Interviewer: The target is a VapC9 PIN-like domain-containing protein from a Candidatus Woesearchaeota archaeon.

Target sequence: MKRIILDTNTLLIPSQCRVDIFSELERVCLFPFEVFTISQAIKELGIILGSGKGKDHRAAALAIAMVKRSNIGIADSPPSLDADKALLAVGKEKDTIIATQDQELKRMLKKQGTPVITLRSKKYFILLNAPW

Starting minibinder: DDDLERDAELFLRMFPGSRFGPMAERLVRDFRRRAPEMRRRGESEEAVSDLLNGALDRFVAVLLAQ

Predicted starting complex, target first:
């Protein structure tokens, strides 16, 4: 069973890019998987919701609703690490895939051999760095 | 304008068949009724956005109370 860990910006994709991320995960992941995020991402969404206006506020509200409605779990991560470092740490665990758009994080995940899911052309997911 | 309608539709699609579906439908129906009226009166797109955001905030508050 693979674990797909979504970062904050990936949770915002349905609102910002009009992409059904679950349909895209089903298309790209030809293996059994469960979907998670980290507590740092939920905290970041809460900050955007509390301080954002217009479409940013709405994107955060929709992302929180999606997490609450969907079967998205919270993966354990060291609470003292910022979001990027937490994703790198969680990404070292067996059967773990990180979904992110952040170019720097993608480069670091590649260096440590962690598979990455990322959005191409604001339209579809691709799976990178998978040994299989 | 297009972003607001697309976000309202995304919201509706999240909750079909759940006990919260009827509430989501009422909130979006109210938005779809009132937004054209607000625009005809010359209200800003920011005001129309705030209408939808307020509905979403009320719904999120209900979700979090569970």
């Amino acid at each position: 069973m693979k674990r797909i860990i979504l970062d904050t910006n990936t949770l915002l994709i349905p609102s910002q890019c009009r992409v059904d991320i679950f349909s895209e995960l089903e298309r790209v992941c030809l293996f059994p998987f469960e979907v998670f995020t980290i507590s740092q991402a939920i905290k970041e969404l809460g900050i955007i919701l509390g301080s954002g206006k217009g479409k940013d506020h709405r994107a955060a509200a929709l992302a929180i609703a999606m997490v609450k409605r969907s079967n998205i779990g919270i993966a354990d991560s060291p609470p003292s690490l910022d979001a990027d470092k937490a994703l790198l740490a969680v990404g070292k665990e067996k059967d773990t895939i990180i979904a992110t758009q952040d170019q720097e994080l993608k480069r670091m995940l590649k260096k440590q051999g962690t598979p990455v899911i990322t959005l191409r052309s604001k339209k579809y997911f691709i799976l990178l760095n998978a040994p299989w | 304008d297009d972003d607001l309608e697309r976000d309202a539709e995304l919201f509706l699609r999240m909750f079909p068949g759940s006990r919260f579906g009827p509430m989501a439908e009422r909130l979006v129906r109210d938005f779809r009724r009132r937004a054209p009226e607000m625009r005809r009166r010359g209200e800003s797109e920011e005001a129309v956005s705030d209408l939808l955001n307020g509905a979403l905030d009320r719904f999120v508050a209900v979700l979090l109370a569970q």

Designer: All structures and binding effects here are computed predictions, not measurements.

Interviewer: The first candidate changes the binder's Pro16, a loop residue that grazes target Arg69. Rate Pro16→Ala: helps, hurts, or neutral?

Designer: It helps predicted binding greatly and becomes the working design. Ala16 still only grazes Arg69, but binder Met14 shifts from target Leu62 toward Arg69. Removing proline may let the end of helix 1 settle better.

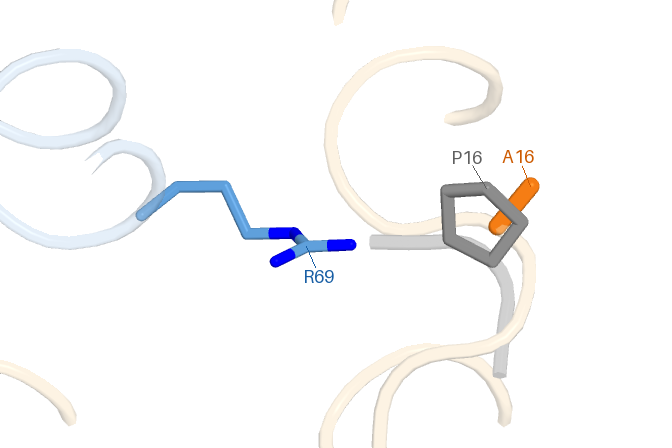
Pro16→Ala beside target Arg69, with the old side chain gray, the new one orange and target residues blue. The close-ups each come from a single predicted structure, whose polar contacts are dashed; some don't hold up in repeat predictions, and the text doesn't count them.

Interviewer: Phe11, in helix 1, rests on target Leu62, while Asp57, in helix 3, lies against target His57 and hydrogen-bonds to it. Do Phe11→Ile and Asp57→Asn together hold the target more firmly?

Designer: No, about as firmly in the prediction, so neither is kept. Ile11 still meets Leu62, and Asn57 retains the hydrogen bond, suggesting that each preserves the essential chemistry.

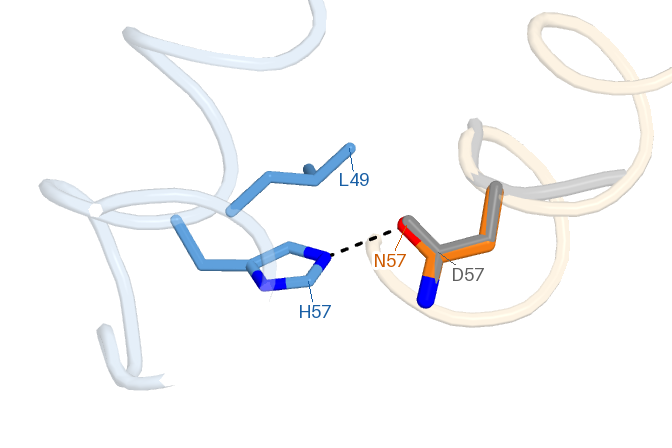
Asp57→Asn with target Leu49 and His57.

Interviewer: Asp3, in helix 1, forms a salt bridge with target Arg18. Is Asp3→Phe worth synthesizing for tighter binding?

Designer: No, it is predicted to bind far worse. Phe3 leans on target Lys55, and the salt bridge is gone. This positively charged patch probably prefers an acid to a ring.

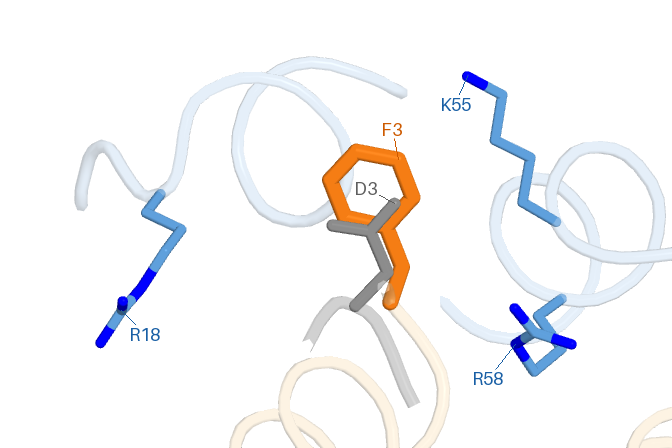
Asp3→Phe with target Arg18, Lys55 and Arg58.

Interviewer: Asp3→Glu alters the same salt-bridging residue, alongside Ala61→Pro at a helix 3 position with no steady target contact. Verdict?

Designer: Strongly detrimental to predicted binding. Glu3 bridges to target Lys55 and makes a backbone hydrogen bond with Arg18, while binder Leu4 loses target Arg58. Proline disrupts helices, so I suspect Pro61, though the pair doesn't isolate it.

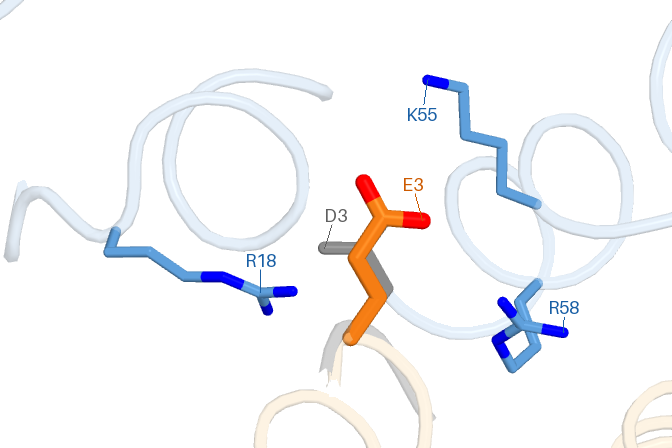
Asp3→Glu with target Arg18, Lys55 and Arg58.

Interviewer: In helix 1, Arg6 lies against the like-charged target Arg18, and Phe11 covers target Leu62. If I drop Arg6→Lys with Phe11→Arg from the panel, do I miss a better binder?

Designer: No, drop it; predicted binding declines sharply. The pose is too uncertain to read contacts from. Plausibly, a positive charge at position 11 suits neither the greasy Leu62 nor the target's nearby arginines.

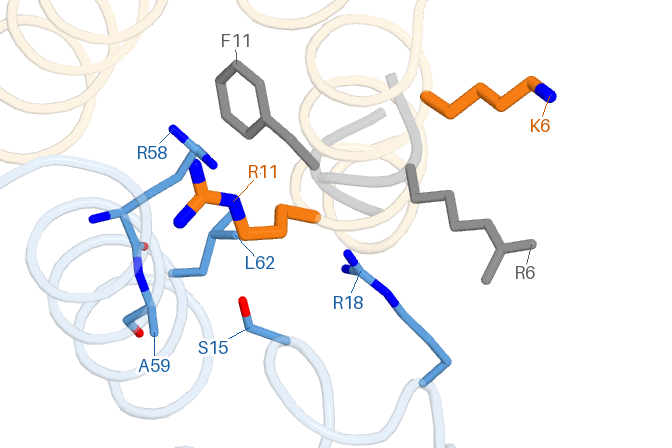
Phe11→Arg and Arg6→Lys, laid onto the earlier design's pose, with target Ser15, Arg18, Arg58, Ala59 and Leu62.

Interviewer: Arg6→Ala also changes that neighbor of target Arg18, paired with Arg41→Gln in helix 2, which has no steady target contact. Does this retain, exceed, or fall short of the working design's binding?

Designer: It exceeds it in the prediction, and both changes join the working design. Ala6 only brushes Arg18, and Gln41 makes no steady contact. Relief of charge repulsion is a likely reason, but both changes remove a positive charge, so neither gets sole credit.

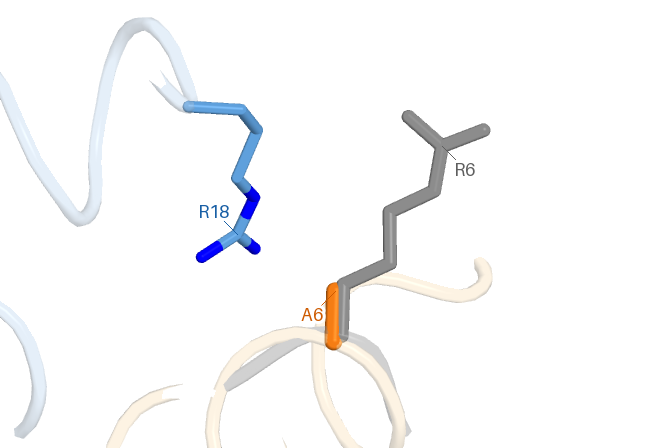
Arg6→Ala beside target Arg18.

Interviewer: Leu10, in helix 1, sits on target Pro14 and Ser15; Leu64, in helix 3, meets target Lys68. How do you rate Leu10→Ile with Leu64→Val?

Designer: They hurt predicted binding badly. Ile10 contacts target Arg18 instead, Val64 hardly reaches Lys68, and binder Asp7 and Met14 lose packing too. Both replacements branch close to the backbone, which may compromise reach and helix stability.

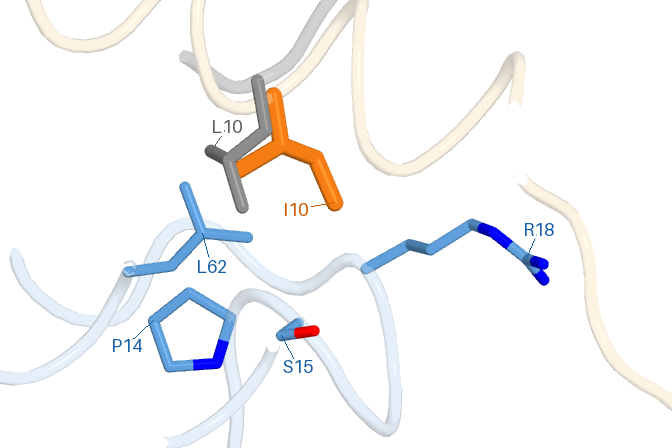
Leu10→Ile with target Pro14, Ser15, Arg18 and Leu62.

Interviewer: Asp1, at the binder's tip, has no steady target contact. I'm curious whether Asp1→Ser gives a firmer hold.

Designer: No, the modelled hold is about the same, so Asp1 stays. Ser1 just skims target Lys55, and this end probably contributes little.

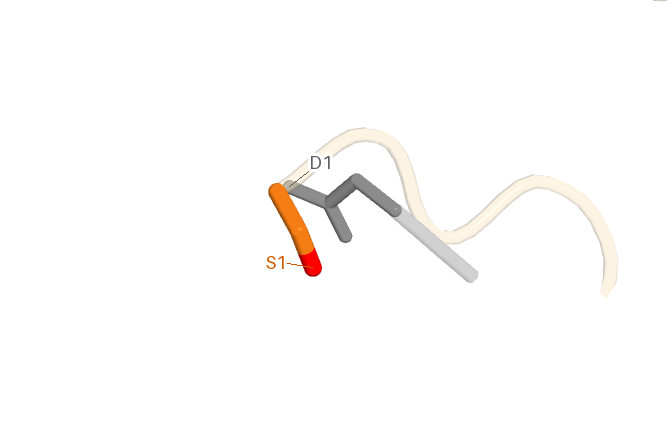
Asp1→Ser, with the old binder laid onto the new pose and no target residue close enough to draw.

Interviewer: Phe11 touches target Leu62, and Leu52, in helix 3, lies along target Arg58. Is Phe11→Trp with Leu52→Ala worth making?

Designer: No, it is expected to bind much worse. Trp11 keeps Leu62, but Ala52 scarcely reaches Arg58, and binder Met14, Leu56 and Asp57 each lose some packing. The larger ring may crowd the interface, the alanine may leave a gap, or both.

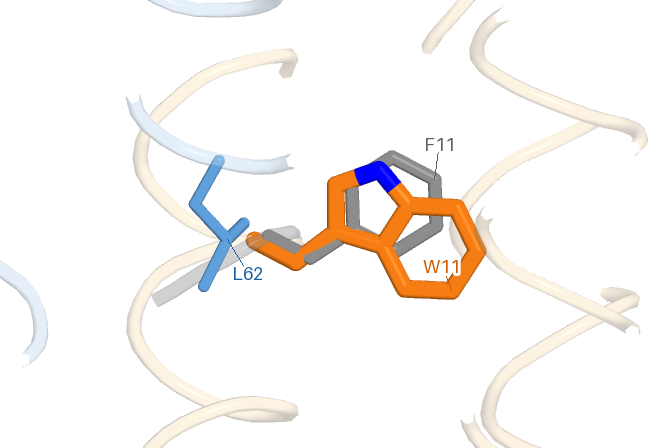
Phe11→Trp beside target Leu62.

Interviewer: In helix 1, Met14 touches target Ala65, Met66 and Arg69, with a backbone hydrogen bond to Arg69. Phe15 rests on Ala65 and Arg69. Verdict on Met14→Phe with Phe15→Asn?

Designer: Very detrimental, as modelled. Phe14 sits against target Pro14, Leu62 and Met66, without the hydrogen bond, and Asn15 only grazes Arg69. Binder Phe20 and Leu63 now meet Arg69, but apparently cannot replace the original grip.

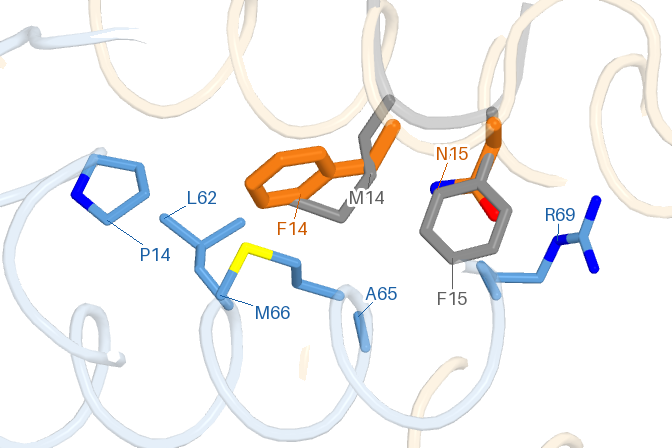
Met14→Phe and Phe15→Asn with target Pro14, Leu62, Ala65, Met66 and Arg69.

Interviewer: Asp3 now bridges to target Arg18 and Lys55, and Phe15 covers target Ala65 and Arg69. Would skipping Asp3→Glu with Phe15→Tyr mean missing a better binder?

Designer: No, predicted binding is about the same, so neither is adopted. Glu3 keeps the Lys55 bridge. Tyr15 preserves the ring's packing and adds hydrogen bonds to the target backbone, with no net gain. That Glu3 is tolerated here points further toward Pro61 as the earlier problem.

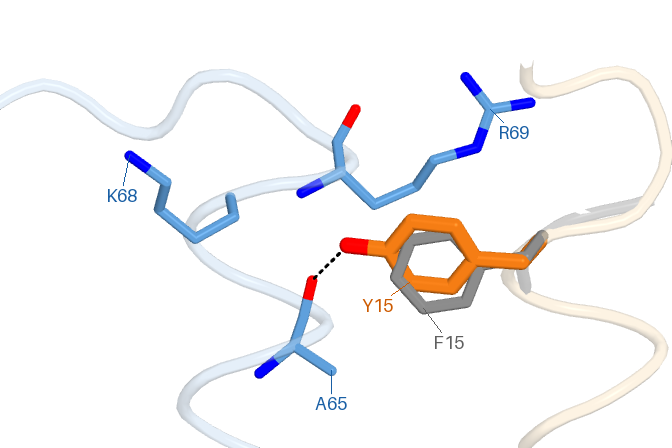
Phe15→Tyr with target Ala65, Lys68 and Arg69.

Interviewer: Met14→Trp alone replaces the residue spanning target Ala65, Met66 and Arg69. Does it match, exceed, or fall short of the working design?

Designer: It falls far short in predicted binding. Trp14 keeps the backbone hydrogen bond but, like Phe14, trades packing at Ala65 and Arg69 for target Pro14 and Leu62. Binder Leu10 also loses target Ser15. Flexible methionine seems to fit where rigid rings do not.

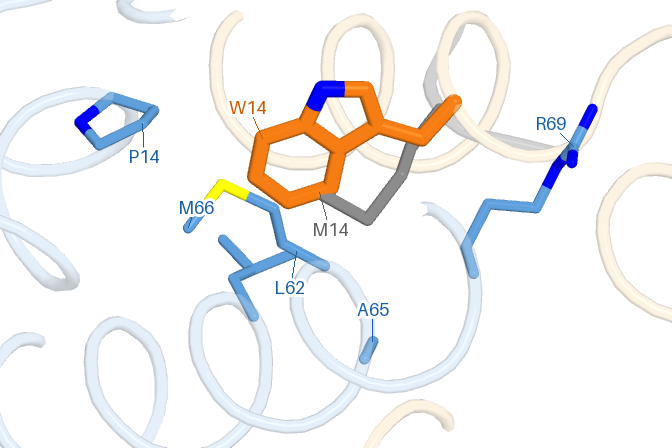
Met14→Trp with target Pro14, Leu62, Ala65, Met66 and Arg69.

Interviewer: Leu4, in helix 1, leans on target Arg58, and Phe15 on target Ala65 and Arg69. Do Leu4→Ile and Phe15→Val help, hurt, or do neither?

Designer: They hurt predicted binding severely. Ile4 hardly meets Arg58, Val15 loses Ala65, and binder Met14 lets go of Ala65 and Arg69. Valine may be too small to replace the ring, though Ile4 could share the blame.

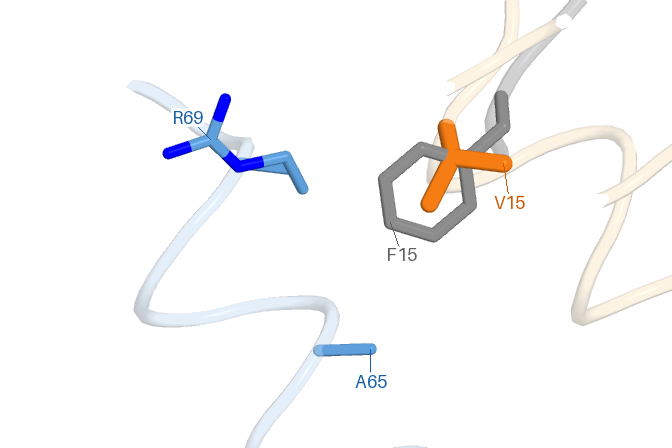
Phe15→Val with target Ala65 and Arg69.

Interviewer: Does Leu4→Phe by itself, at that same contact with target Arg58, hold the target more firmly?

Designer: No, less firmly in the prediction. Phe4 only brushes Arg58, and binder Ser49 and Asn53 lose their hydrogen bonds to it. Leucine's shape probably helps position that arginine for its partners.

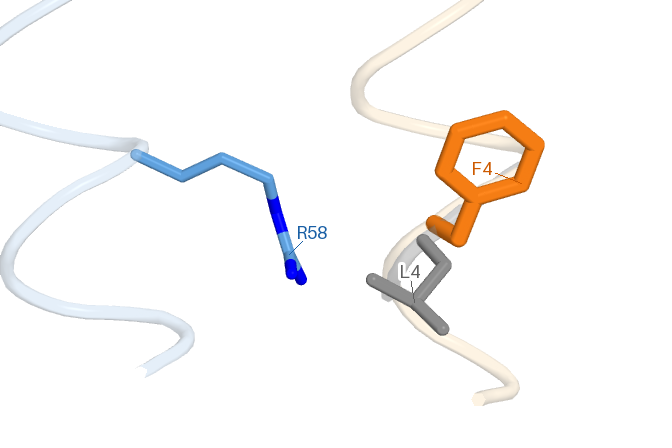
Leu4→Phe beside target Arg58.

Interviewer: Ala6 lightly touches target Arg18, and Ser49, in helix 3, hydrogen-bonds to target Arg58. Is Ala6→Trp with Ser49→Val worth synthesizing?

Designer: No, it is predicted to bind worse. Trp6 lies against Arg18 and hydrogen-bonds to the backbone of target Pro14, but binder Asp7 swaps its Arg18 salt bridge for target Lys55. Val49 meets target Gly54 and has no hydroxyl for Arg58. The disturbed polar contacts may outweigh the added packing.

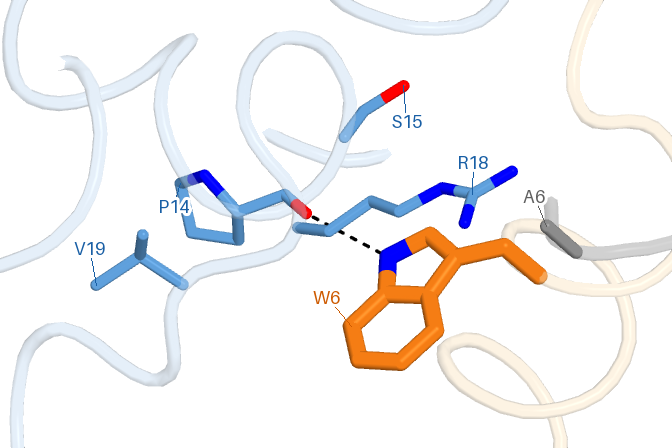
Ala6→Trp with target Pro14, Ser15, Arg18 and Val19.

Interviewer: Phe11→Met changes the contact with target Leu62, and Ser49→Phe the hydrogen-bond partner of target Arg58. Your verdict?

Designer: Heavily detrimental to computed binding. Met11 and Phe49 only graze those partners, and binder Asn53 loses its hydrogen bond to the backbone of target Gly54. Weaker packing and lost polar contacts could both contribute.

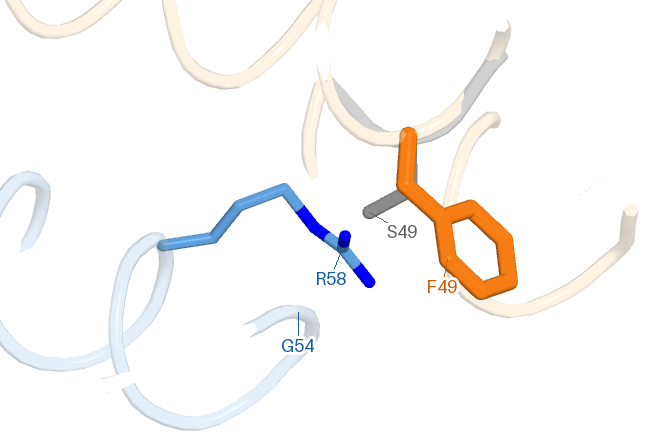
Ser49→Phe with target Gly54 and Arg58.

Interviewer: Phe11→Lys and Phe15→Met replace the rings on target Leu62 and on Ala65 and Arg69, respectively. Would dropping this candidate cost me a better binder?

Designer: No, predicted binding falls steeply, and no reliable pose emerges. As with Arg11, positive charge beside Leu62 is a plausible cause, though losing the Phe15 ring may also matter.

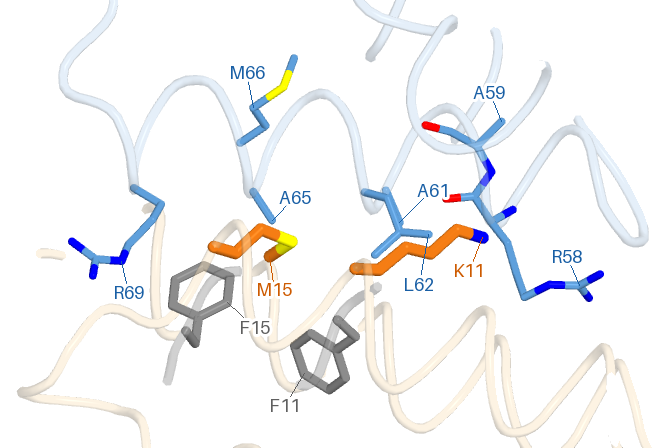
Phe15→Met and Phe11→Lys, laid onto the earlier design's pose, with target Arg58, Ala59, Ala61, Leu62, Ala65, Met66 and Arg69.

Interviewer: Which design comes out best?

Designer: The one carrying Pro16→Ala, Arg6→Ala and Arg41→Gln. It is predicted to bind far better than the start, with a confidently modelled interface.

Final sequence: DDDLEADAELFLRMFAGSRFGPMAERLVRDFRRRAPEMRRQGESEEAVSDLLNGALDRFVAVLLAQ

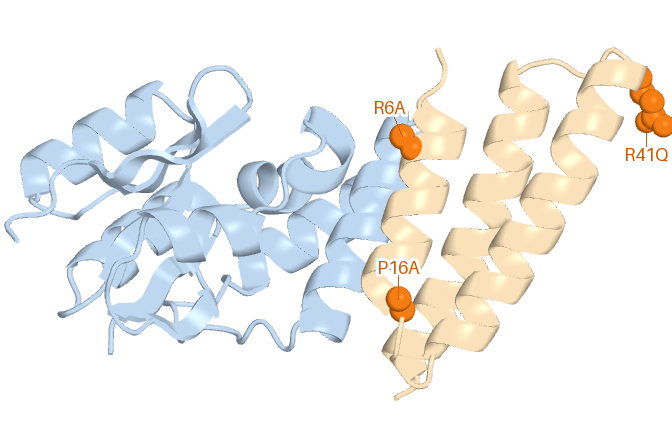
The final complex, with the target pale blue, the binder pale orange and the side chains that differ from the start as orange spheres.

Interviewer: What does this target want from a binder?

Designer: The predictions favor acids facing its positive patch, with snug hydrophobic packing alongside, both supplied by helices 1 and 3. Binder Asp3 and Asp7 pair with target Arg18, Lys55 and Arg58. That last arginine is also cradled by binder Leu4, Leu52 and Leu56 and hydrogen-bonded by Ser49 and Asn53, while position 57 offers a polar partner to target His57.

For packing, they favor Leu10 on target Pro14 and Ser15, phenylalanine or perhaps isoleucine at 11 on target Leu62, flexible Met14, and an aromatic ring at 15 against target Ala65 and Arg69. Binder Val60, Leu63 and Leu64 extend the contact along that target helix. Alanine is favored over proline at 16.

They argue against rings at 3, 4 and 14. With less certainty, since these changes came in pairs, they also disfavor positive charge at 6 or 11, proline within helix 3, a hydrophobic residue at 49, and shortening the side chains at 15, 52 or 64.